Designing a minibinder against excinuclease ABC subunit C

The target is excinuclease ABC subunit C from Rhizobiaceae, possibly a single domain of it.

Target sequence: MSGFVYMMSDKPRGVIYTGVTSDLQGRVWEHRNEVQKGFTSRYNAKLLVWFEQHPNIVLAIRREKSLKRYLRDWKIKLIEGLNPTWLDLYDRIYEIENIYSPHPSSPQWSDYN

Starting binder sequence: MPLSAYERLLAYLESIVPEAGRILEEFSERDADSEDFVNYLAEEYGISPEQRRRLEELLLAAMEEAVEEAARRR

In silico complex, binder last:
């Protein structure tokens, strides 16, 4: 079962929320409908602007922890590499492939290959 | 095992700044950019101009690696 790391925002180059889930469509739906109070409801971060697929949730969680150490300009470059105009990707989740592939020299290479 | 660009950045940071990993995580959580992070280190830890230049080089390399690894490929 796949795991997803994703980013929500309120507008182009706006606030950035990073999350992880095994059910991307369901989790983003919850953000969009403010099911629970939290960062995305407080800052109106309802646009799915980026996501990344991993083979399972354990690997996705490890990636999310790494991304939480990424500085803002790095996250912006990740987003703009996939989604230059910061469109809401919610209705295109199943049309977009953004599959994480670690560098061949990475210690994590064997977990993905 | 060769170190990733990110691992090289962290190793250098830890050699010049105590608690570097925690500080970097805090700046990322605050959605701060690389310039804010480097300015903070220069102000609070007094890194030299040479250390700042090396840090900026390592930050760029880590960012380029991160973007390349996230790029979609079929």
């Amino acid at each position: 079962m796949s795991g997803f790391v994703y980013m929500m925002s309120d507008k182009p180059r706006g606030v950035i929320y990073t999350g992880v889930t095994s059910d991307l469509q369901g989790r983003v739906w919850e953000h969009r409908n403010e099911v629970q109070k939290g960062f995305t409801s407080r800052y109106n971060a309802k646009l799915l602007v980026w996501f990344e697929q991993h083979p399972n949730i354990v690997l996705a969680i490890r990636r999310e922890k790494s991304l939480k150490r990424y500085l803002r300009d790095w996250k912006i470059k990740l987003i703009e590499g996939l989604n230059p105009t910061w469109l809401d990707l919610y209705d295109r989740i199943y049309e977009i492939e953004n599959i994480y592939s670690p560098h061949p020299s990475s210690p994590q290479w064997s977990d993905y290959n | 095992m060769p170190l990733s660009a990110y691992e090289r950045l962290l190793a250098y940071l830890e050699s010049i700044v105590p608690e570097a990993g925690r500080i970097l995580e805090e700046f990322s959580e605050r959605d701060a950019d690389s310039e804010d992070f480097v300015n903070y280190l220069a102000e609070e830890y007094g890194i030299s101009p040479e250390q700042r230049r090396r840090l900026e080089e390592l930050l760029l390399a880590a960012m380029e690696e991160a973007v390349e690894e996230a790029a979609r490929r079929r």

All structures and effects on binding described here come from computation, not from measurement.

Round 1 makes the mutation S28M in helix 2 of the binder. The starting design cannot be placed reliably on the target, so S28 has no contacts to report. If S28M is made, binding to the target is likely to be far better. The binder now has a defined position, with M28 lying against target R69 and L71. Methionine's long, nonpolar side chain probably covers the leucine and the hydrocarbon stem of the arginine, which a short, polar serine cannot do. This variant becomes the baseline, the design on which further mutations are made.

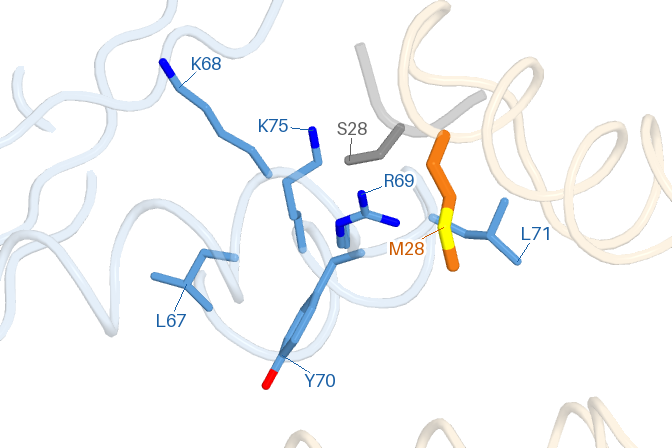
S28M is shown with the old side chain in gray, the new one in orange, and target residues, including R69 and L71, in blue. The close-ups each come from a single predicted structure, whose polar contacts are dashed; only those that persist from model to model count as bonds in the text.

Round 2 tries D31L+R74M, both in binder loops. D31 rests against target R72 and forms salt bridges with target R72 and K75, while binder R74 has no lasting contact. What D31L+R74M does to predicted binding is weaken it greatly. The variant has no dependable position on the target. Leucine cannot pair with the two positive side chains, a plausible cause, although the two mutations are not separated. The baseline stays.

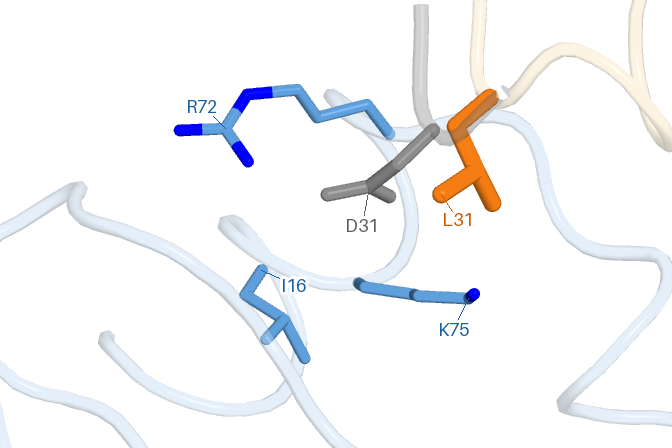
D31L is shown beside target I16, R72 and K75.

Round 3 tries A32E+S34Y. Binder A32, in the loop before helix 3, makes a backbone-to-backbone hydrogen bond with target R72. Binder S34, in helix 3, hydrogen-bonds to target D73 and W74, and its backbone also bonds to D73. The modelled interaction of the A32E+S34Y variant loses a great deal of strength against the baseline. No convincing complex forms, and the pair is dropped. The chains run close together here, so larger side chains may not fit, but either mutation could be responsible.

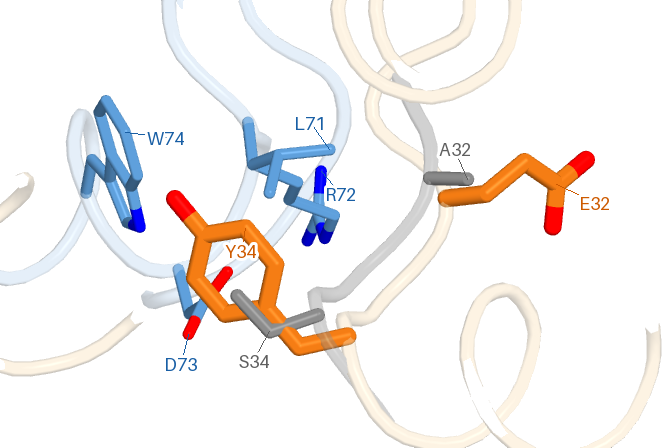
A32E+S34Y is laid onto the baseline's pose, next to target L71, R72, D73 and W74.

Round 4 tries A32L+S34Y at the same binder positions, which hydrogen-bond to target R72, D73 and W74. Against the target, A32L+S34Y is predicted to make for a much worse binder. Its placement is again uncertain, and the baseline is kept. A charged and a nonpolar residue at position 32 give the same result, which casts suspicion on the shared tyrosine without clearing either partner.

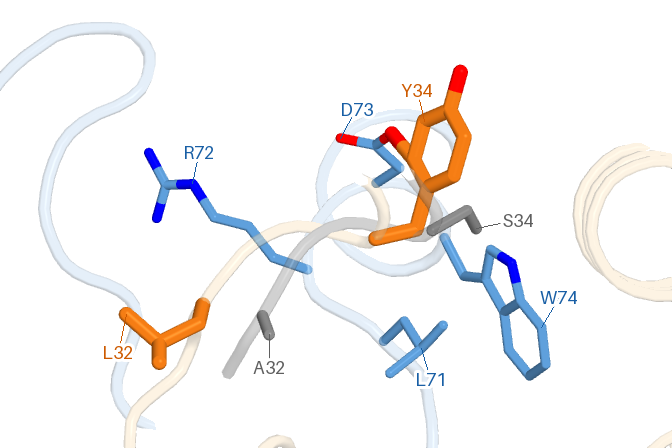
A32L+S34Y is shown with target L71, R72, D73 and W74.

Round 5 tries Y45K+A71R, in binder helices 3 and 4. Neither original residue keeps in contact with the target. In the prediction, the Y45K+A71R change seems to help. Binder K45 also has no stable contact, and binder R71 only grazes target L78 and G81. These contacts do not explain the gain, and neither mutation can be credited alone. Both enter the baseline.

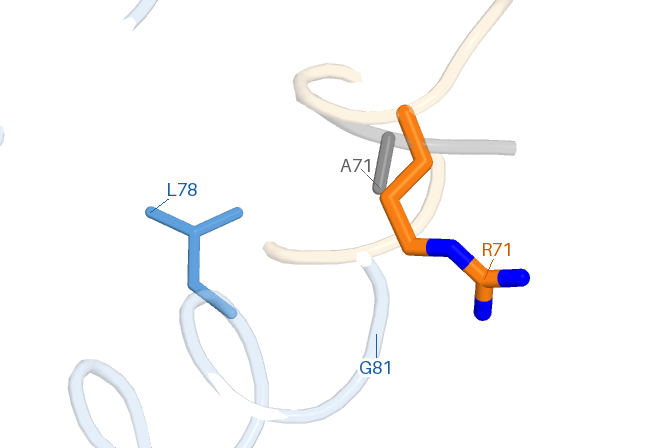
A71R is shown near target L78 and G81.

Round 6 tries S34Y+V67A. In the current baseline, binder S34 bonds to target D73 through both side chain and backbone, and binder V67, in helix 4, sits against target K77. If S34Y+V67A is made, binding is likely to be far poorer. The variant finds no clear binding position and is set aside. Alanine would cover less of the lysine's stem than valine does, but any such cost is mixed with that of the tyrosine.

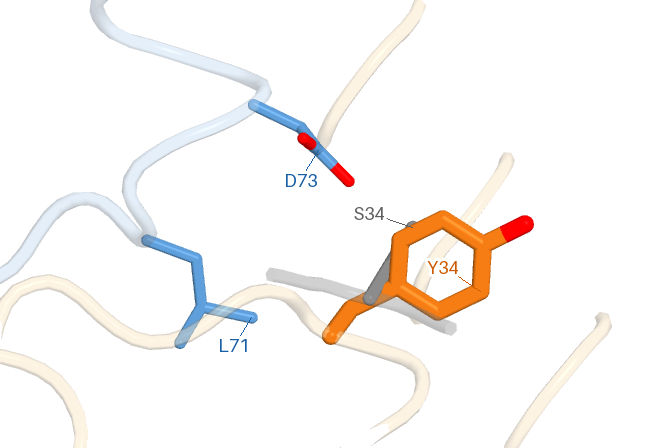
S34Y is shown with target L71 and D73.

Round 7 tries S34Y alone, replacing the binder serine that hydrogen-bonds to target D73. What S34Y does to computed binding is weaken it sharply. The binder no longer docks reliably, so the serine stays. Both residues carry a hydroxyl, but serine holds it near the backbone, where the two can engage the same aspartate. Tyrosine holds it beyond a bulky ring that probably crowds the site. Since S34Y suffices for a large loss, pairs that contain it say little about their other mutation.

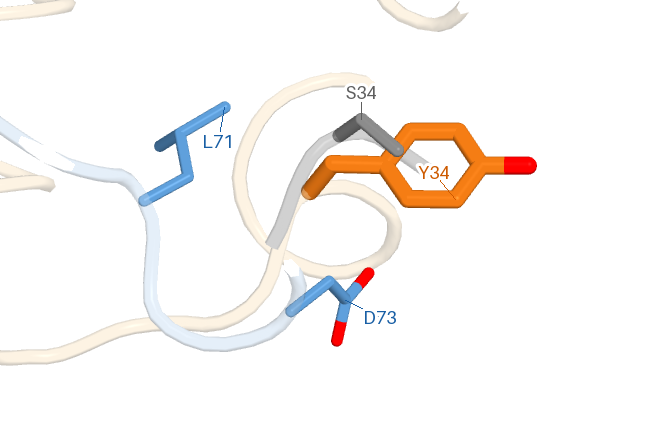
The single mutation S34Y is shown beside target L71 and D73.

Round 8 tries L24Y+A32L. Binder L24, in helix 2, leans on target L71, and binder A32 bonds to the backbone of target R72. The predicted interaction of the L24Y+A32L variant loses much strength against the baseline. No trustworthy complex emerges, and neither mutation is kept. Both add bulk, which could spoil the fit between the two leucines or push the backbones apart, but their shares of the loss are unknown.

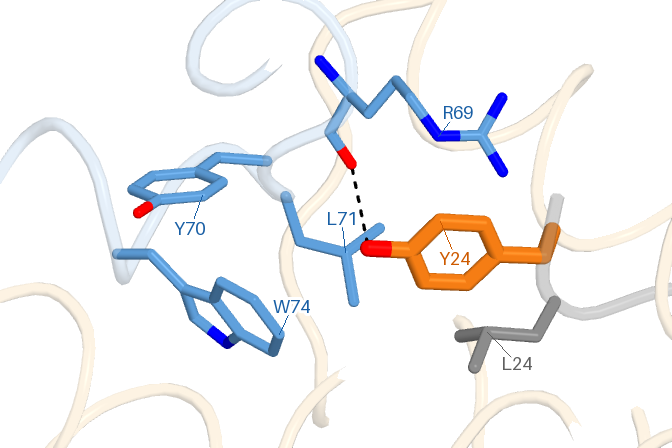
L24Y is shown with target R69, Y70, L71 and W74.

Round 9 tries A11L in binder helix 1, where the alanine has no regular contact with the target. Against the target, A11L is expected to make for an essentially unchanged binder. The leucine finds no partner there either. Added nonpolar surface presumably offers little when it cannot reach the target, and the baseline keeps A11.

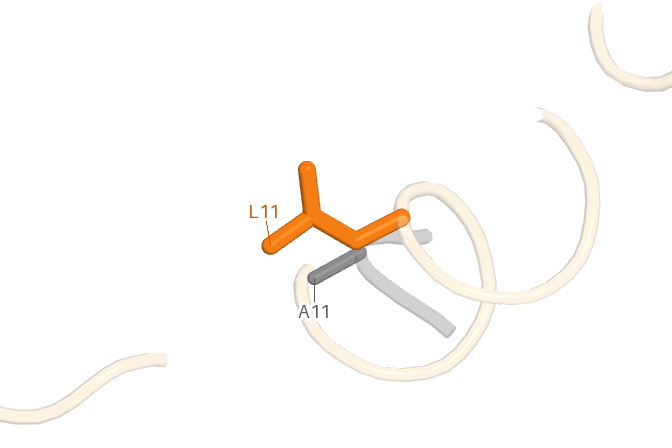
A11L is shown with no target residue close enough to draw.

Round 10 tries M28G+S34Y. Binder M28 covers target R69 and L71, and binder S34 bonds to target D73. The M28G+S34Y change seems to hurt predicted binding badly. The variant cannot be placed with confidence and is discarded. Glycine removes the side chain gained in round 1 and tends to destabilize helices, but S34Y could account for the whole result.

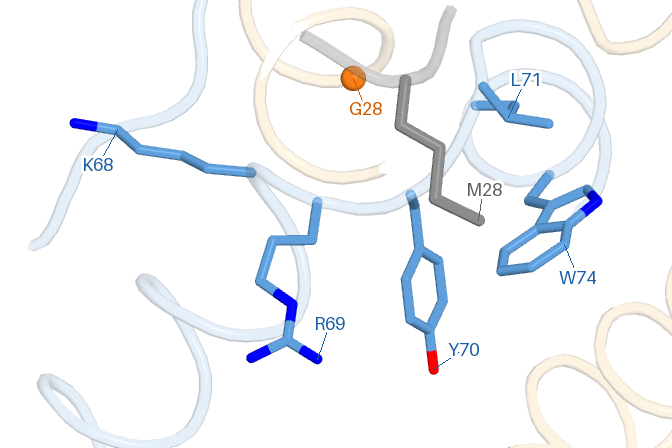
M28G is shown among target residues including R69, Y70 and L71.

Round 11 tries R72M in helix 4 of the binder. This arginine, distinct from the target's R72, just brushes target I99, S101, P102 and H103. If R72M is made, binding is likely to be comparable. The methionine holds no steady contact, which suggests that those glancing touches contribute little. The baseline retains the arginine.

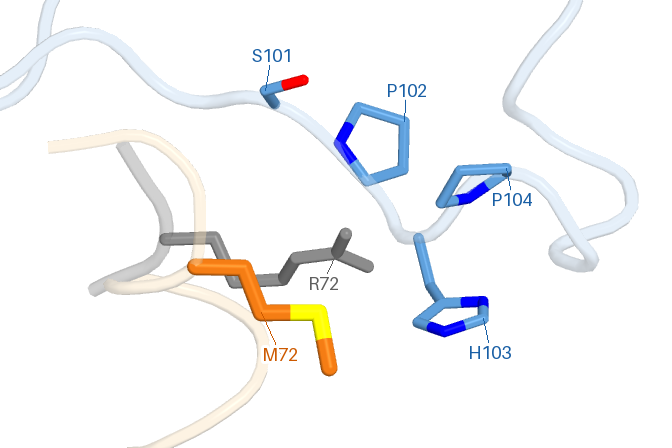
Binder R72M is shown near target S101, P102, H103 and P104.

Round 12 tries M1Q+S34Y. M1, at the binder's amino terminus, has no persistent contact, while S34 bonds to target D73. What M1Q+S34Y does to modelled binding is weaken it severely. There is no reliable docked structure, just as with S34Y alone, so no effect of M1Q is needed to explain the loss. The baseline stands.

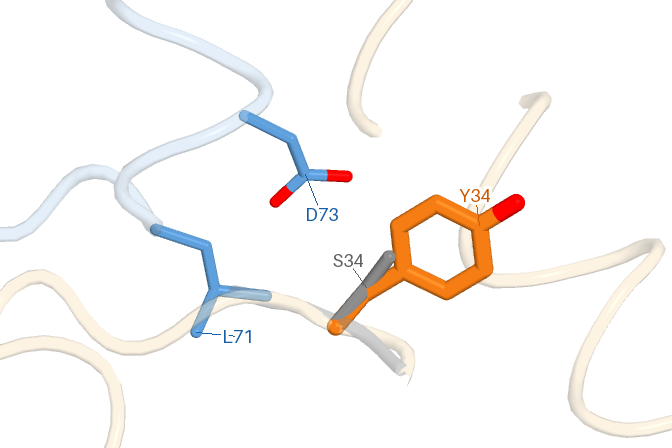
S34Y is laid onto the baseline's pose beside target L71 and D73.

Round 13 tries M63E in binder helix 4, where the methionine nestles against target W74 and K77. The computed interaction of the M63E variant is far weaker than that of the baseline. The binder loses its defined position, and M63 is retained. A glutamate might look like a good partner for the lysine, but the methionine probably serves as a nonpolar cover for the tryptophan ring and the lysine's stem. Burying a carboxylate there would mean stripping away its water, which is costly.

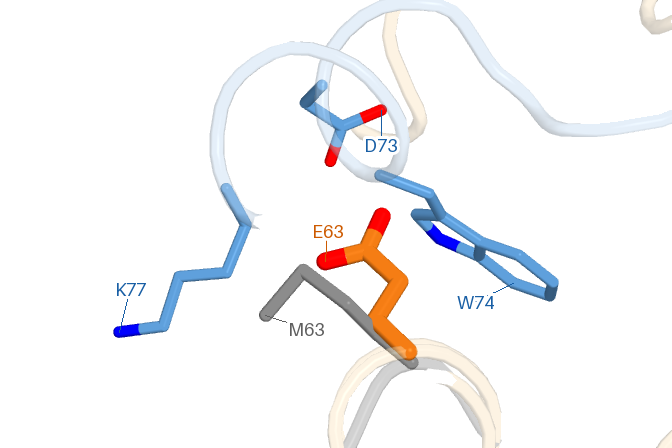
M63E is laid onto the baseline's pose, with target D73, W74 and K77.

Round 14 tries D33S+S34Y. Binder D33, in the loop, lies against target D73, the same aspartate that S34 bonds to. Against the target, D33S+S34Y is predicted to make for a far worse binder. It settles into no clear complex and is not kept. Removing one of two neighboring negative charges is chemically reasonable, but any benefit fails to offset the tyrosine.

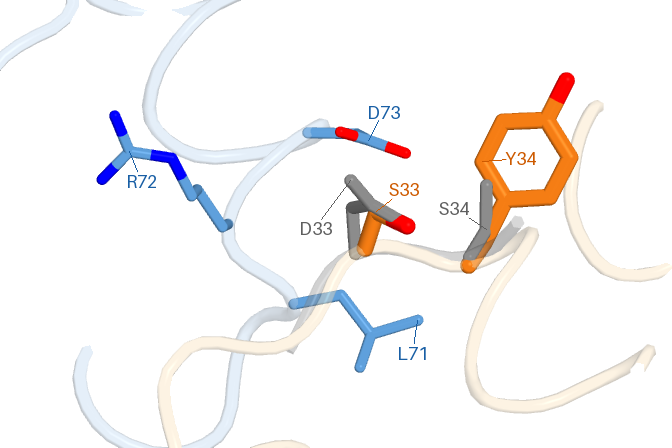
D33S+S34Y is shown with target L71, R72 and D73.

Round 15 tries D31N, changing the binder loop aspartate that forms salt bridges with target R72 and K75. The D31N change seems to do little to predicted binding. N31 still rests on target R72 and now hydrogen-bonds to K75. Meanwhile, binder D33 gains a salt bridge with target R72 and a hydrogen bond to the backbone of target D73. The charge at position 31 thus appears dispensable when a polar group of similar shape remains and a neighbor can compensate. The leucine of round 2 offers no such group. The baseline keeps D31.

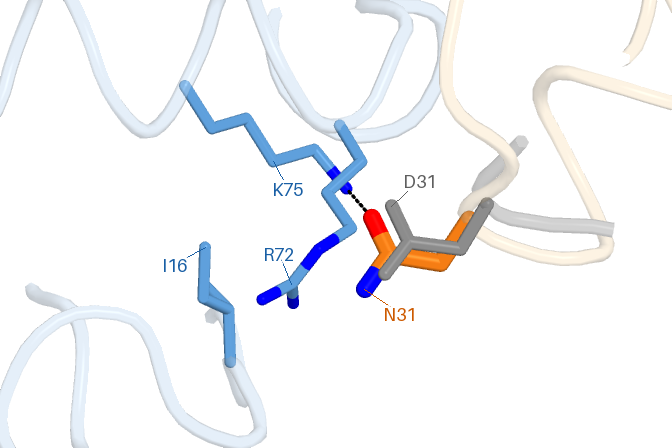
D31N is shown beside target I16, R72 and K75.

Round 16 tries E35K+R71A. Binder E35, in helix 3, has no stable contact, and binder R71, which returns to its starting alanine, skims target L78 and G81. If E35K+R71A is made, binding is likely to be better. Neither new residue stays in touch with the target, so the contacts leave the gain unexplained. Longer-range electrostatics or helix stability may contribute, and the arginine from round 5 is evidently not essential. Both mutations join the baseline.

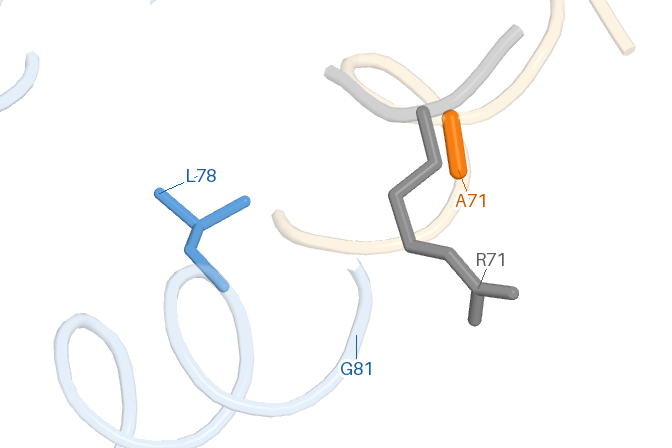
R71A is shown near target L78 and G81.

Round 17 tries M28E+R72P. Binder M28 lies against target R69 and L71, and binder R72 now makes only faint contact with target P104. What M28E+R72P does to predicted binding is weaken it greatly. E28 still reaches target R69 and L71, and P72 grazes target I99. Binder D33 trades its packing against target D73 for a hydrogen bond to that residue's backbone, and binder V67 loses contact with target L78. A carboxylate probably suits target L71 poorly, and proline may distort helix 4, but the effects cannot be separated. Neither mutation is kept.

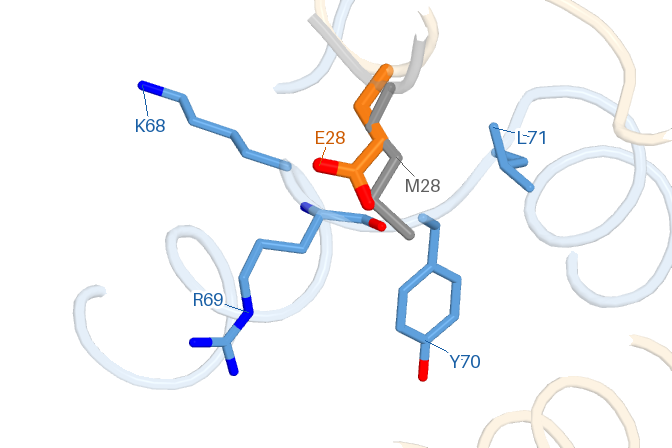
M28E is shown beside target K68, R69, Y70 and L71.

The best design overall is the baseline from round 16, which differs from the start by S28M+E35K+Y45K. It is predicted to bind far better than the starting design, and its interface is modelled with confidence.

Final binder sequence: MPLSAYERLLAYLESIVPEAGRILEEFMERDADSKDFVNYLAEEKGISPEQRRRLEELLLAAMEEAVEEAARRR

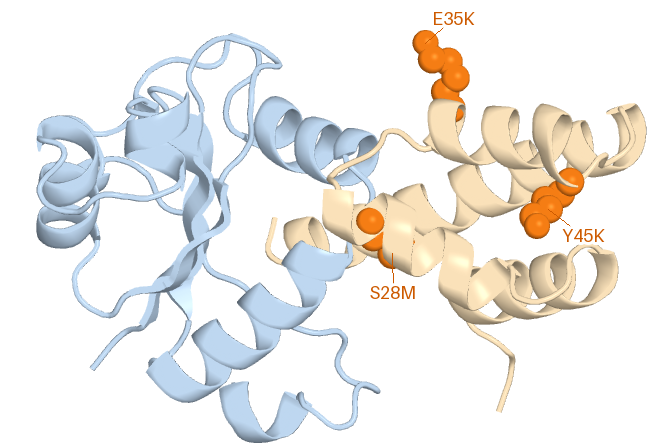
The final complex is shown with the target in pale blue, the binder in pale orange, and the side chains that differ from the start as orange spheres.

The predictions favor a binder that grips the target from R69 to L78 with two nonpolar patches and a polar stretch between them. In the first patch, binder L24 and M28 cover target L71, and M28 also reaches target R69. A long nonpolar side chain at position 28 gives the only gain traced to a single mutation. In the second patch, binder Y6, A62, M63 and A66 surround target W74, A66 also packs and hydrogen-bonds with target Y70, and V67 meets target K77 and L78. Of these binder residues only M63 is tested alone, and methionine is strongly favored over glutamate.

Binder residues 31 to 34 form the polar stretch. The predictions favor aspartate or asparagine at 31 facing target R72 and K75, and a small serine at 34 bonded to target D73, with A32 supplying a backbone bond to target R72. The clearest things to avoid are tyrosine at 34 and a negative charge at 63. Leucine at 31, extra bulk at 24 or 32, glutamate at 28 and proline in helix 4 are suspect, though only from paired mutations. Binder positions 11, 35, 45 and 71 make little or no contact and tolerate the changes tried, so the predictions leave more freedom there.